Biochemist: The target is a universal stress protein from Lactobacillaceae: MLSNSYKRILVPIDGSKATPKVMETAIQVARLNDAHLDILNVAQVNQLADGYADILALSEDQTFDLVQLVTARLRDLKEEALQAGVKSVDIHVRFGNPKQVIAKDFPLDHQPDLIVMGRTGLTALERVLVGSVTAYVQRFAPCDVLTVRI
The starting design is a 72-residue minibinder: MDKKKIVRIYKILDLISVKVMSLIEKAKKEGNDEELEKLEKILKEINKVRRELDIILFGSSSGDAVKEIIKQ

In silico complex, binder last:
């Protein structure tokens, strides 16, 4: 058992096949510590386009549809956490680079003391050995990081 | 309310926050405490606006969700 009582847990969700296992672990830790759970998705719009014309070209409808889709997924996960006994749960959608948002921006704003993420060790078709986002967060986040084997 | 335009504003605000964070990191590296304090204040104000947009887009806080579950 961890030595400190965690109070604010961040669980970044990317909608991958890892999501159920990562959520299960985050819920268990939140229950054991009577902690607040923040469920976060970082929307990587325009990252491949490097941001020159894509921000201006991304339609209002496309942005709205993305947010609606992601929000619906996060609301389902929130209800799962509440039904499992987590007393305090919020959902968040942020736009940007997942490395920077998860390791720096969100922690500055919400001050998690634990981040729960997936660690990949399977084939490239489903995931890399360790995701580049997870590796970055492990190295640079200002708090404990729990990586969940998928 | 036009939630599509609010989502667009929210996206732009997040991208601005990323740039402000980059400036904060630069100010920390250069030891410029005066600039750092100003930038952190700016980010705090951005976060206040984001929290209001969160209410509009995603609804109330987790406390309301717990109350709904207890009623069921």
């Amino acid at each position: 058992m961890l030595s400190n009582s965690y109070k604010r847990i961040l669980v970044p969700i990317d909608g991958s096949k890892a999501t159920p296992k990562v959520m299960e672990t985050a819920i268990q830790v939140a229950r054991l510590n009577d902690a607040h759970l923040d469920i976060l998705n970082v929307a990587q719009v325009n990252q491949l386009a490097d941001g020159y014309a894509d921000i201006l070209a991304l339609s209002e409808d496309q942005t709205f549809d993305l947010v609606q889709l992601v929000t619906a997924r996060l609301r389902d996960l929130k209800e799962e956490a509440l039904q499992a006994g987590v007393k305090s749960v919020d959902i968040h959608v942020r736009f940007g680079n997942p490395k920077q948002v998860i390791a720096k921006d969100f922690p500055l704003d919400h001050q998690p003391d634990l981040i729960v993420m997936g660690r990949t060790g399977l084939t490239a078709l489903e995931r890399v050995l360790v995701g580049s986002v997870t590796a970055y967060v492990q190295r640079f986040a200002p708090c404990d990081v729990l990586t969940v084997r998928i | 309310m036009d939630k599509k335009k609010i989502v667009r504003i929210y996206k732009i605000l997040d991208l601005i926050s990323v740039k402000v964070m980059s400036l904060i990191e630069k100010a920390k590296k250069e030891g410029n405490d005066e600039e750092l304090e100003k930038l952190e204040k700016i980010l705090k104000e951005i976060n206040k606006v984001r929290r209001e947009l969160d209410i509009i887009l995603f609804g109330s806080s987790s406390g309301d969700a717990v109350k709904e579950i207890i009623k069921q």
What is the site like?

Structural biologist: It spans target helices, strands and loops, mixing hydrophobic, polar and charged side chains. Every structure and binding change here is a computational prediction, not a measurement.

Biochemist: Any binding penalty from K4N/K11L in the binder?

Structural biologist: Yes, a predicted penalty. Both remove positive charge from helix 1, but neither the start nor the mutant docks convincingly, so contacts can't explain it. The start remains the running best.

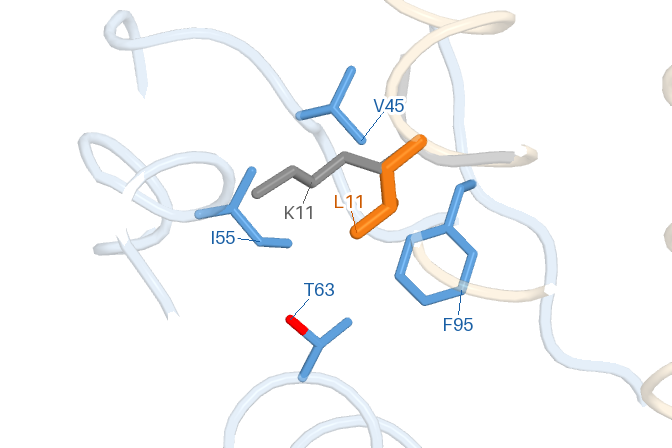
K11L near target I55, T63 and F95, with the old binder overlaid on the new pose; old side chains are gray, new ones orange and target residues blue. Here and below, any dashes link polar atoms that lie close in one sampled model; only those that persist from model to model count as bonds in the text.

Biochemist: Does D14S/L43F weaken or strengthen the association?

Structural biologist: Weakens it, in the model. Helix 1 loses an acid and helix 2 gains a ring, but with placement still uncertain I can't blame either.

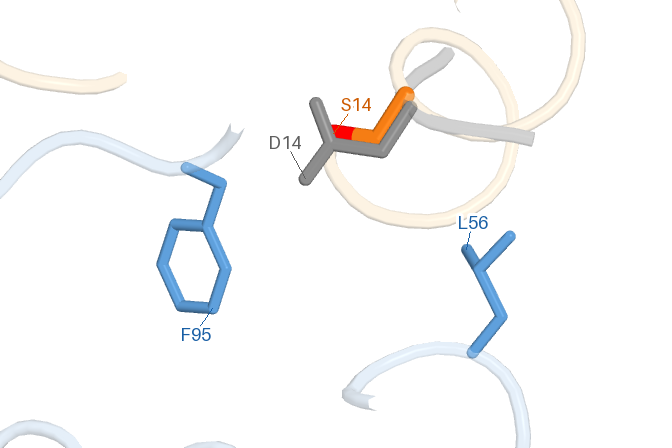
D14S near target L56 and F95, with the old binder overlaid on the new pose.

Biochemist: Does R8Y/D54E impair binding?

Structural biologist: No, predicted binding improves, and a credible pose appears. Binder Y8, in helix 1, lies against target S59 and E60, while binder E54, in helix 2, forms a salt bridge with target R94. The ring's broad surface or glutamate's longer reach could be responsible. Both go into the running best.

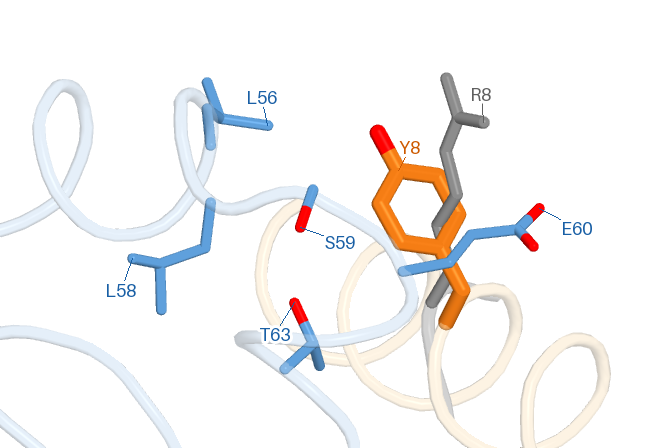
R8Y with target L58, S59, E60 and T63.

Biochemist: Your best estimate for N47F/R50Y: does it strengthen, weaken or preserve binding?

Structural biologist: Weakens, by this estimate. In helix 2, binder N47 touches target D109, and binder R50 pairs with that acid despite sitting near the positive target R94. The mutant has no reliable pose, perhaps because aromatic rings serve a carboxylate poorly.

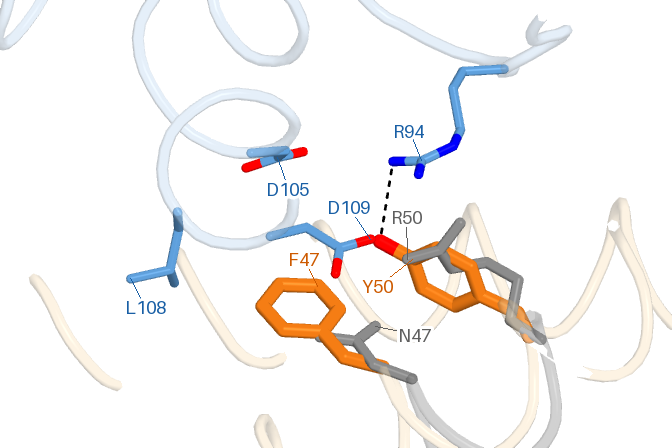
N47F/R50Y with target R94, D105, L108 and D109.

Biochemist: Any penalty from K4F?

Structural biologist: Yes, a large predicted one. Binder K4, early in helix 1, makes a salt bridge to target D61 and rests against target F64. Phenylalanine might offer packing but cannot pair with the acid, which may be why the pose becomes uncertain.

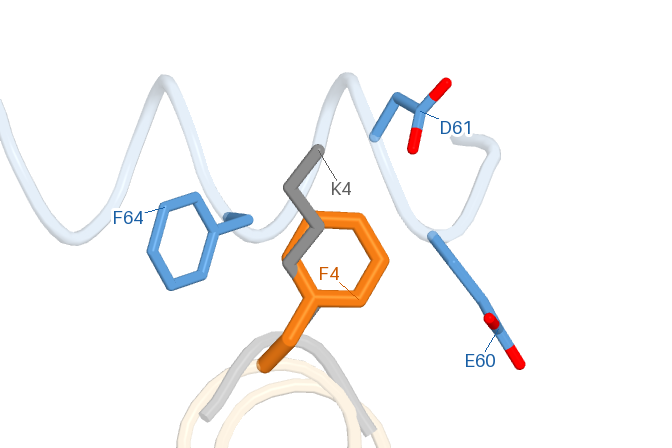
K4F with target E60, D61 and F64.

Biochemist: Does K5S, next door, weaken or strengthen the association?

Structural biologist: Neither, in the model. The lysine's salt bridge to target E60 becomes a serine hydrogen bond, so a polar partner seems sufficient. The running best keeps K5.

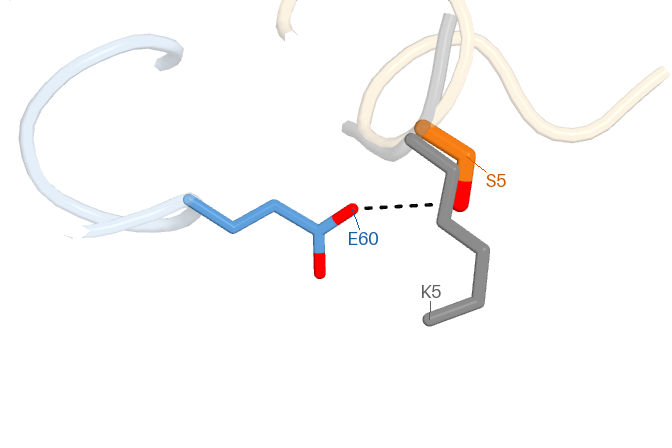
K5S with target E60.

Biochemist: Does K11R/M21Q impair binding?

Structural biologist: Yes, predicted binding is impaired. Binder K11 hydrogen-bonds to target T63 and the backbone of target I55 and L58, while nestling against I55, T63 and F95. Further along helix 1, binder M21 touches target D105 and L108. The mutant can't be placed reliably, and this pair alone doesn't say which mutation matters.

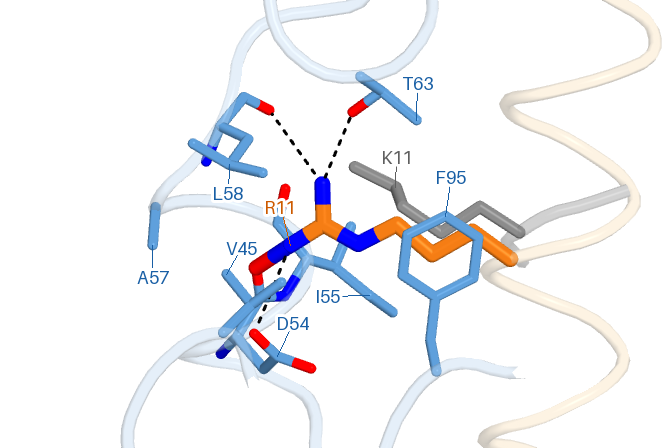
K11R, from K11R/M21Q, with target I55, L58, T63 and F95.

Biochemist: And your estimate for K11R alone?

Structural biologist: It also weakens predicted binding and unsettles the pose, without any help from M21Q. Charge is preserved, so I infer that arginine's broad, flat tip fits poorly among the oxygens that receive lysine's compact amine.

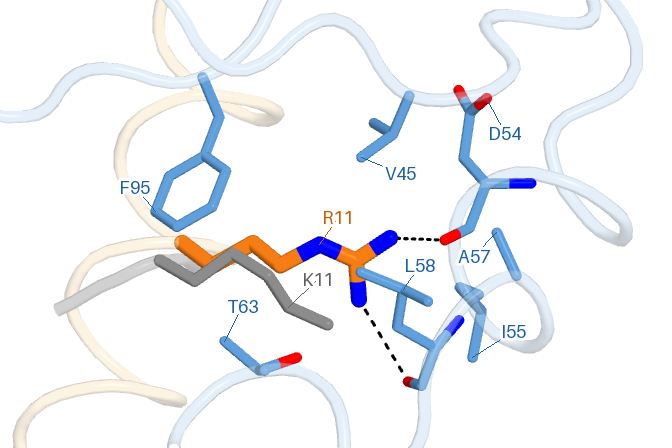
K11R alone with target I55, L58, T63 and F95.

Biochemist: Any penalty from K5Y/K11I?

Structural biologist: Yes, a large one is predicted, with no dependable pose. Tyrosine gives up the charge that pairs with target E60, and isoleucine's side chain can't make binder K11's hydrogen bonds. K11R makes me suspect position 11, but tyrosine may contribute.

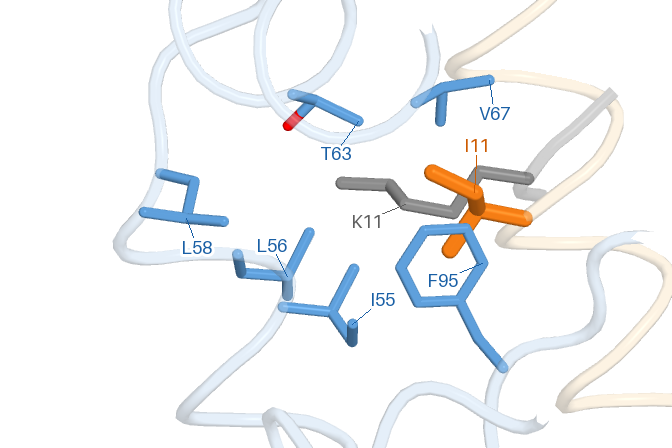
K11I, from K5Y/K11I, with target I55, L58, T63 and F95.

Biochemist: Does L15F weaken or strengthen the association?

Structural biologist: Neither, by prediction. Binder L15, midway along helix 1, sits in a hydrophobic patch of target Y52, I55, L56 and F95. Phenylalanine reaches only Y52 and L56, and binder R50 loses its salt bridge to target D109. The ring seems tolerated without adding anything, so leucine stays.

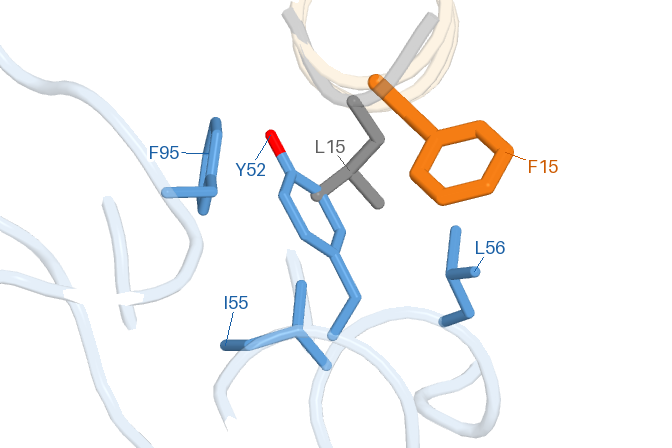
L15F with target Y52, I55, L56 and F95.

Biochemist: Does V18S impair binding?

Structural biologist: No, predicted binding improves greatly. Valine leans on target Y52, whereas serine hydrogen-bonds to target Q100 and D105, with its backbone also bonding to Q100. Nearby, binder M21 gains contact with target Q100 and K104, and binder S22 bonds to Q100. A small hydroxyl probably lets this stretch of helix 1 settle against polar surface. This becomes the running best.

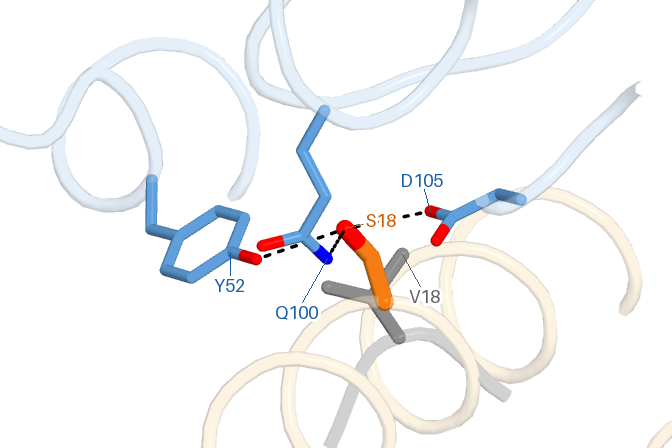
V18S with target Y52, Q100 and D105.

Biochemist: What is your best estimate for K11M?

Structural biologist: Weaker binding, by this estimate. Methionine keeps the packing against target T63 and F95 but loses the hydrogen bonds to T63 and the target backbone. Binder Y8 gains contacts with target L58 and T63, while binder L15 leaves target L56 and binder S18 leaves target Q100. Taken with K11R, this suggests the site needs lysine's amine as well as its slender chain.

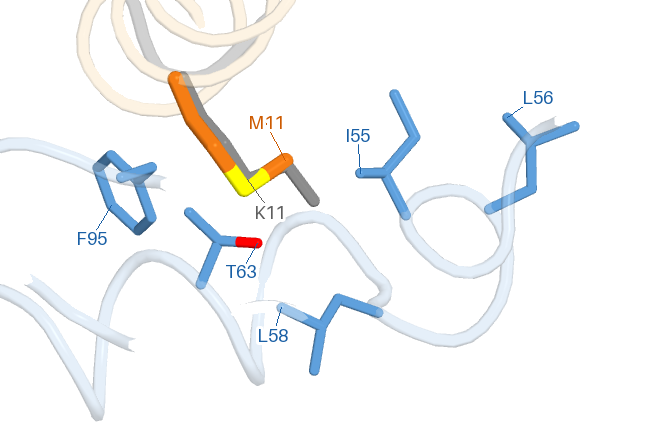
K11M with target I55, L58, T63 and F95.

Biochemist: Any penalty from V7K/F58M?

Structural biologist: Yes, a large predicted penalty, and the pose is no longer trustworthy. Binder V7, in helix 1, fits against target T63, F64 and V67; binder F58, in helix 2, meets target V67 and V93. A charge in that largely nonpolar patch is a plausible cause, though losing the ring could also matter.

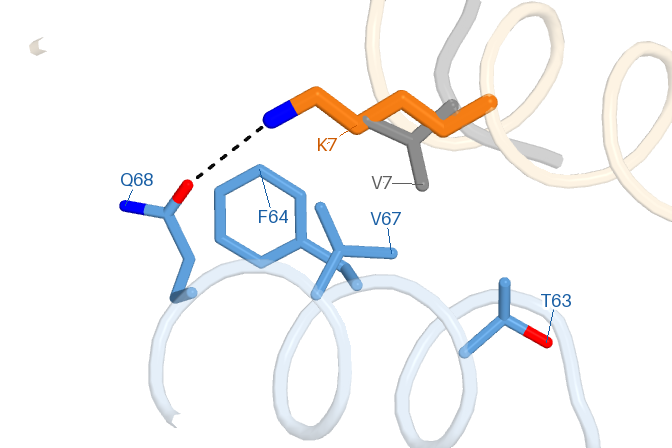
V7K, from V7K/F58M, with target T63, F64 and V67.

Biochemist: Does F58L weaken or strengthen the association?

Structural biologist: Neither, in the model. Leucine trades target V67 and V93 for T71 and H92. Binder K19 gains contact with target Y52, and binder M21 loses target Q100. The ring appears dispensable when another hydrophobe replaces it, but the running best retains F58.

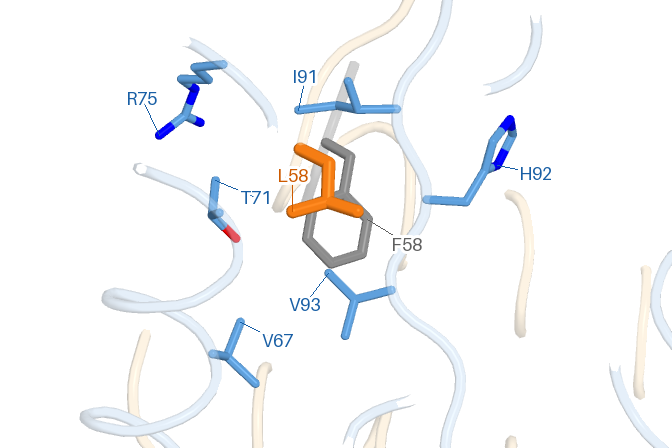
F58L with target V67, T71, H92 and V93.

Biochemist: Does L43W impair binding?

Structural biologist: No, it improves predicted binding. From helix 2, leucine only grazes target L108, while tryptophan covers L108 and D109. Binder M21 also gains contact with L108, and binder N47 hydrogen-bonds to D109. The large ring probably fills spare room. The earlier L43F came paired with D14S in a poorly docked design, so it says little about rings here. W43 joins the running best.

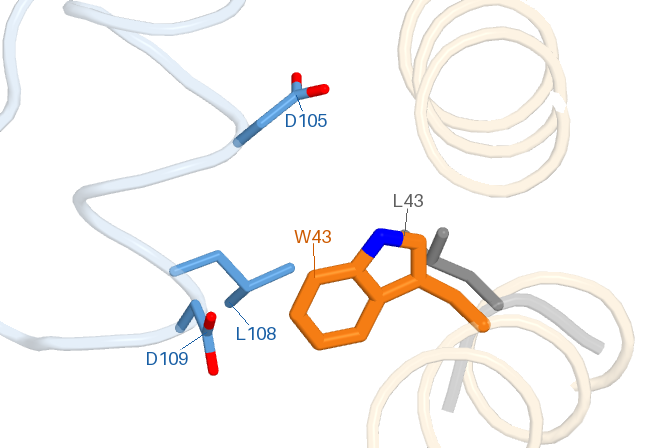
L43W with target D105, L108 and D109.

Biochemist: Would you estimate that M21V/S22Q strengthens, weakens or preserves binding?

Structural biologist: Strengthens, by this estimate. Valine keeps methionine's contacts with target K104, D105 and L108 but drops Q100. Glutamine rests against Q100 where serine made a hydrogen bond. Binder S18 also loses its bonds to Q100, and binder R50 its packing on target R94. These contacts don't explain the gain, and neither mutation is isolated. Both are kept.

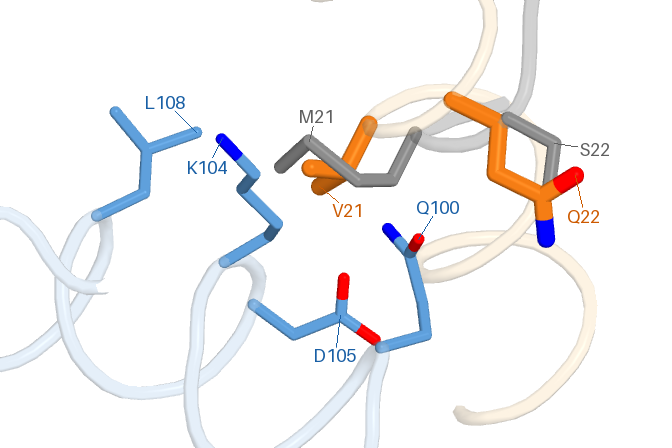
M21V/S22Q with target Q100, K104, D105 and L108.

Biochemist: Which design is best overall?

Structural biologist: The one carrying R8Y/V18S/M21V/S22Q/L43W/D54E, predicted to bind far better than the start and with a confidently modelled interface: MDKKKIVYIYKILDLISSKVVQLIEKAKKEGNDEELEKLEKIWKEINKVRRELEIILFGSSSGDAVKEIIKQ

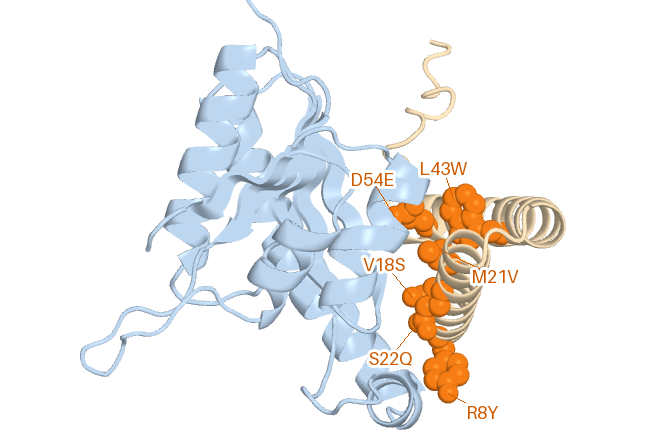
The final complex, with the target pale blue, the binder pale orange and side chains that differ from the start as orange spheres.

Biochemist: So what does this target want from a binder?

Structural biologist: The predictions favor an interface carried mainly by helix 1. They prefer lysine at binder position 4 for target D61, lysine at 11 for target T63 and the I55 backbone, and a small hydroxyl at 18 for target D105. Hydrophobic binder V7 and L15 cover the patches around target F64 and Y52, and binder D14 pairs with target R94. Position 5 accepts lysine or serine beside target E60.

On helix 2, they favor tryptophan at 43 against target L108, polar N47, R50 and R51 around target D109, and phenylalanine or leucine at 58. The binder's Y8/E54 and V21/Q22 are supported only as pairs, and E54's salt bridge is absent from the final model.

They argue against replacing binder K11, even with arginine, and against phenylalanine at 4. On the weaker evidence of paired mutations, avoid a charge at 7 and aromatic rings at 47 and 50.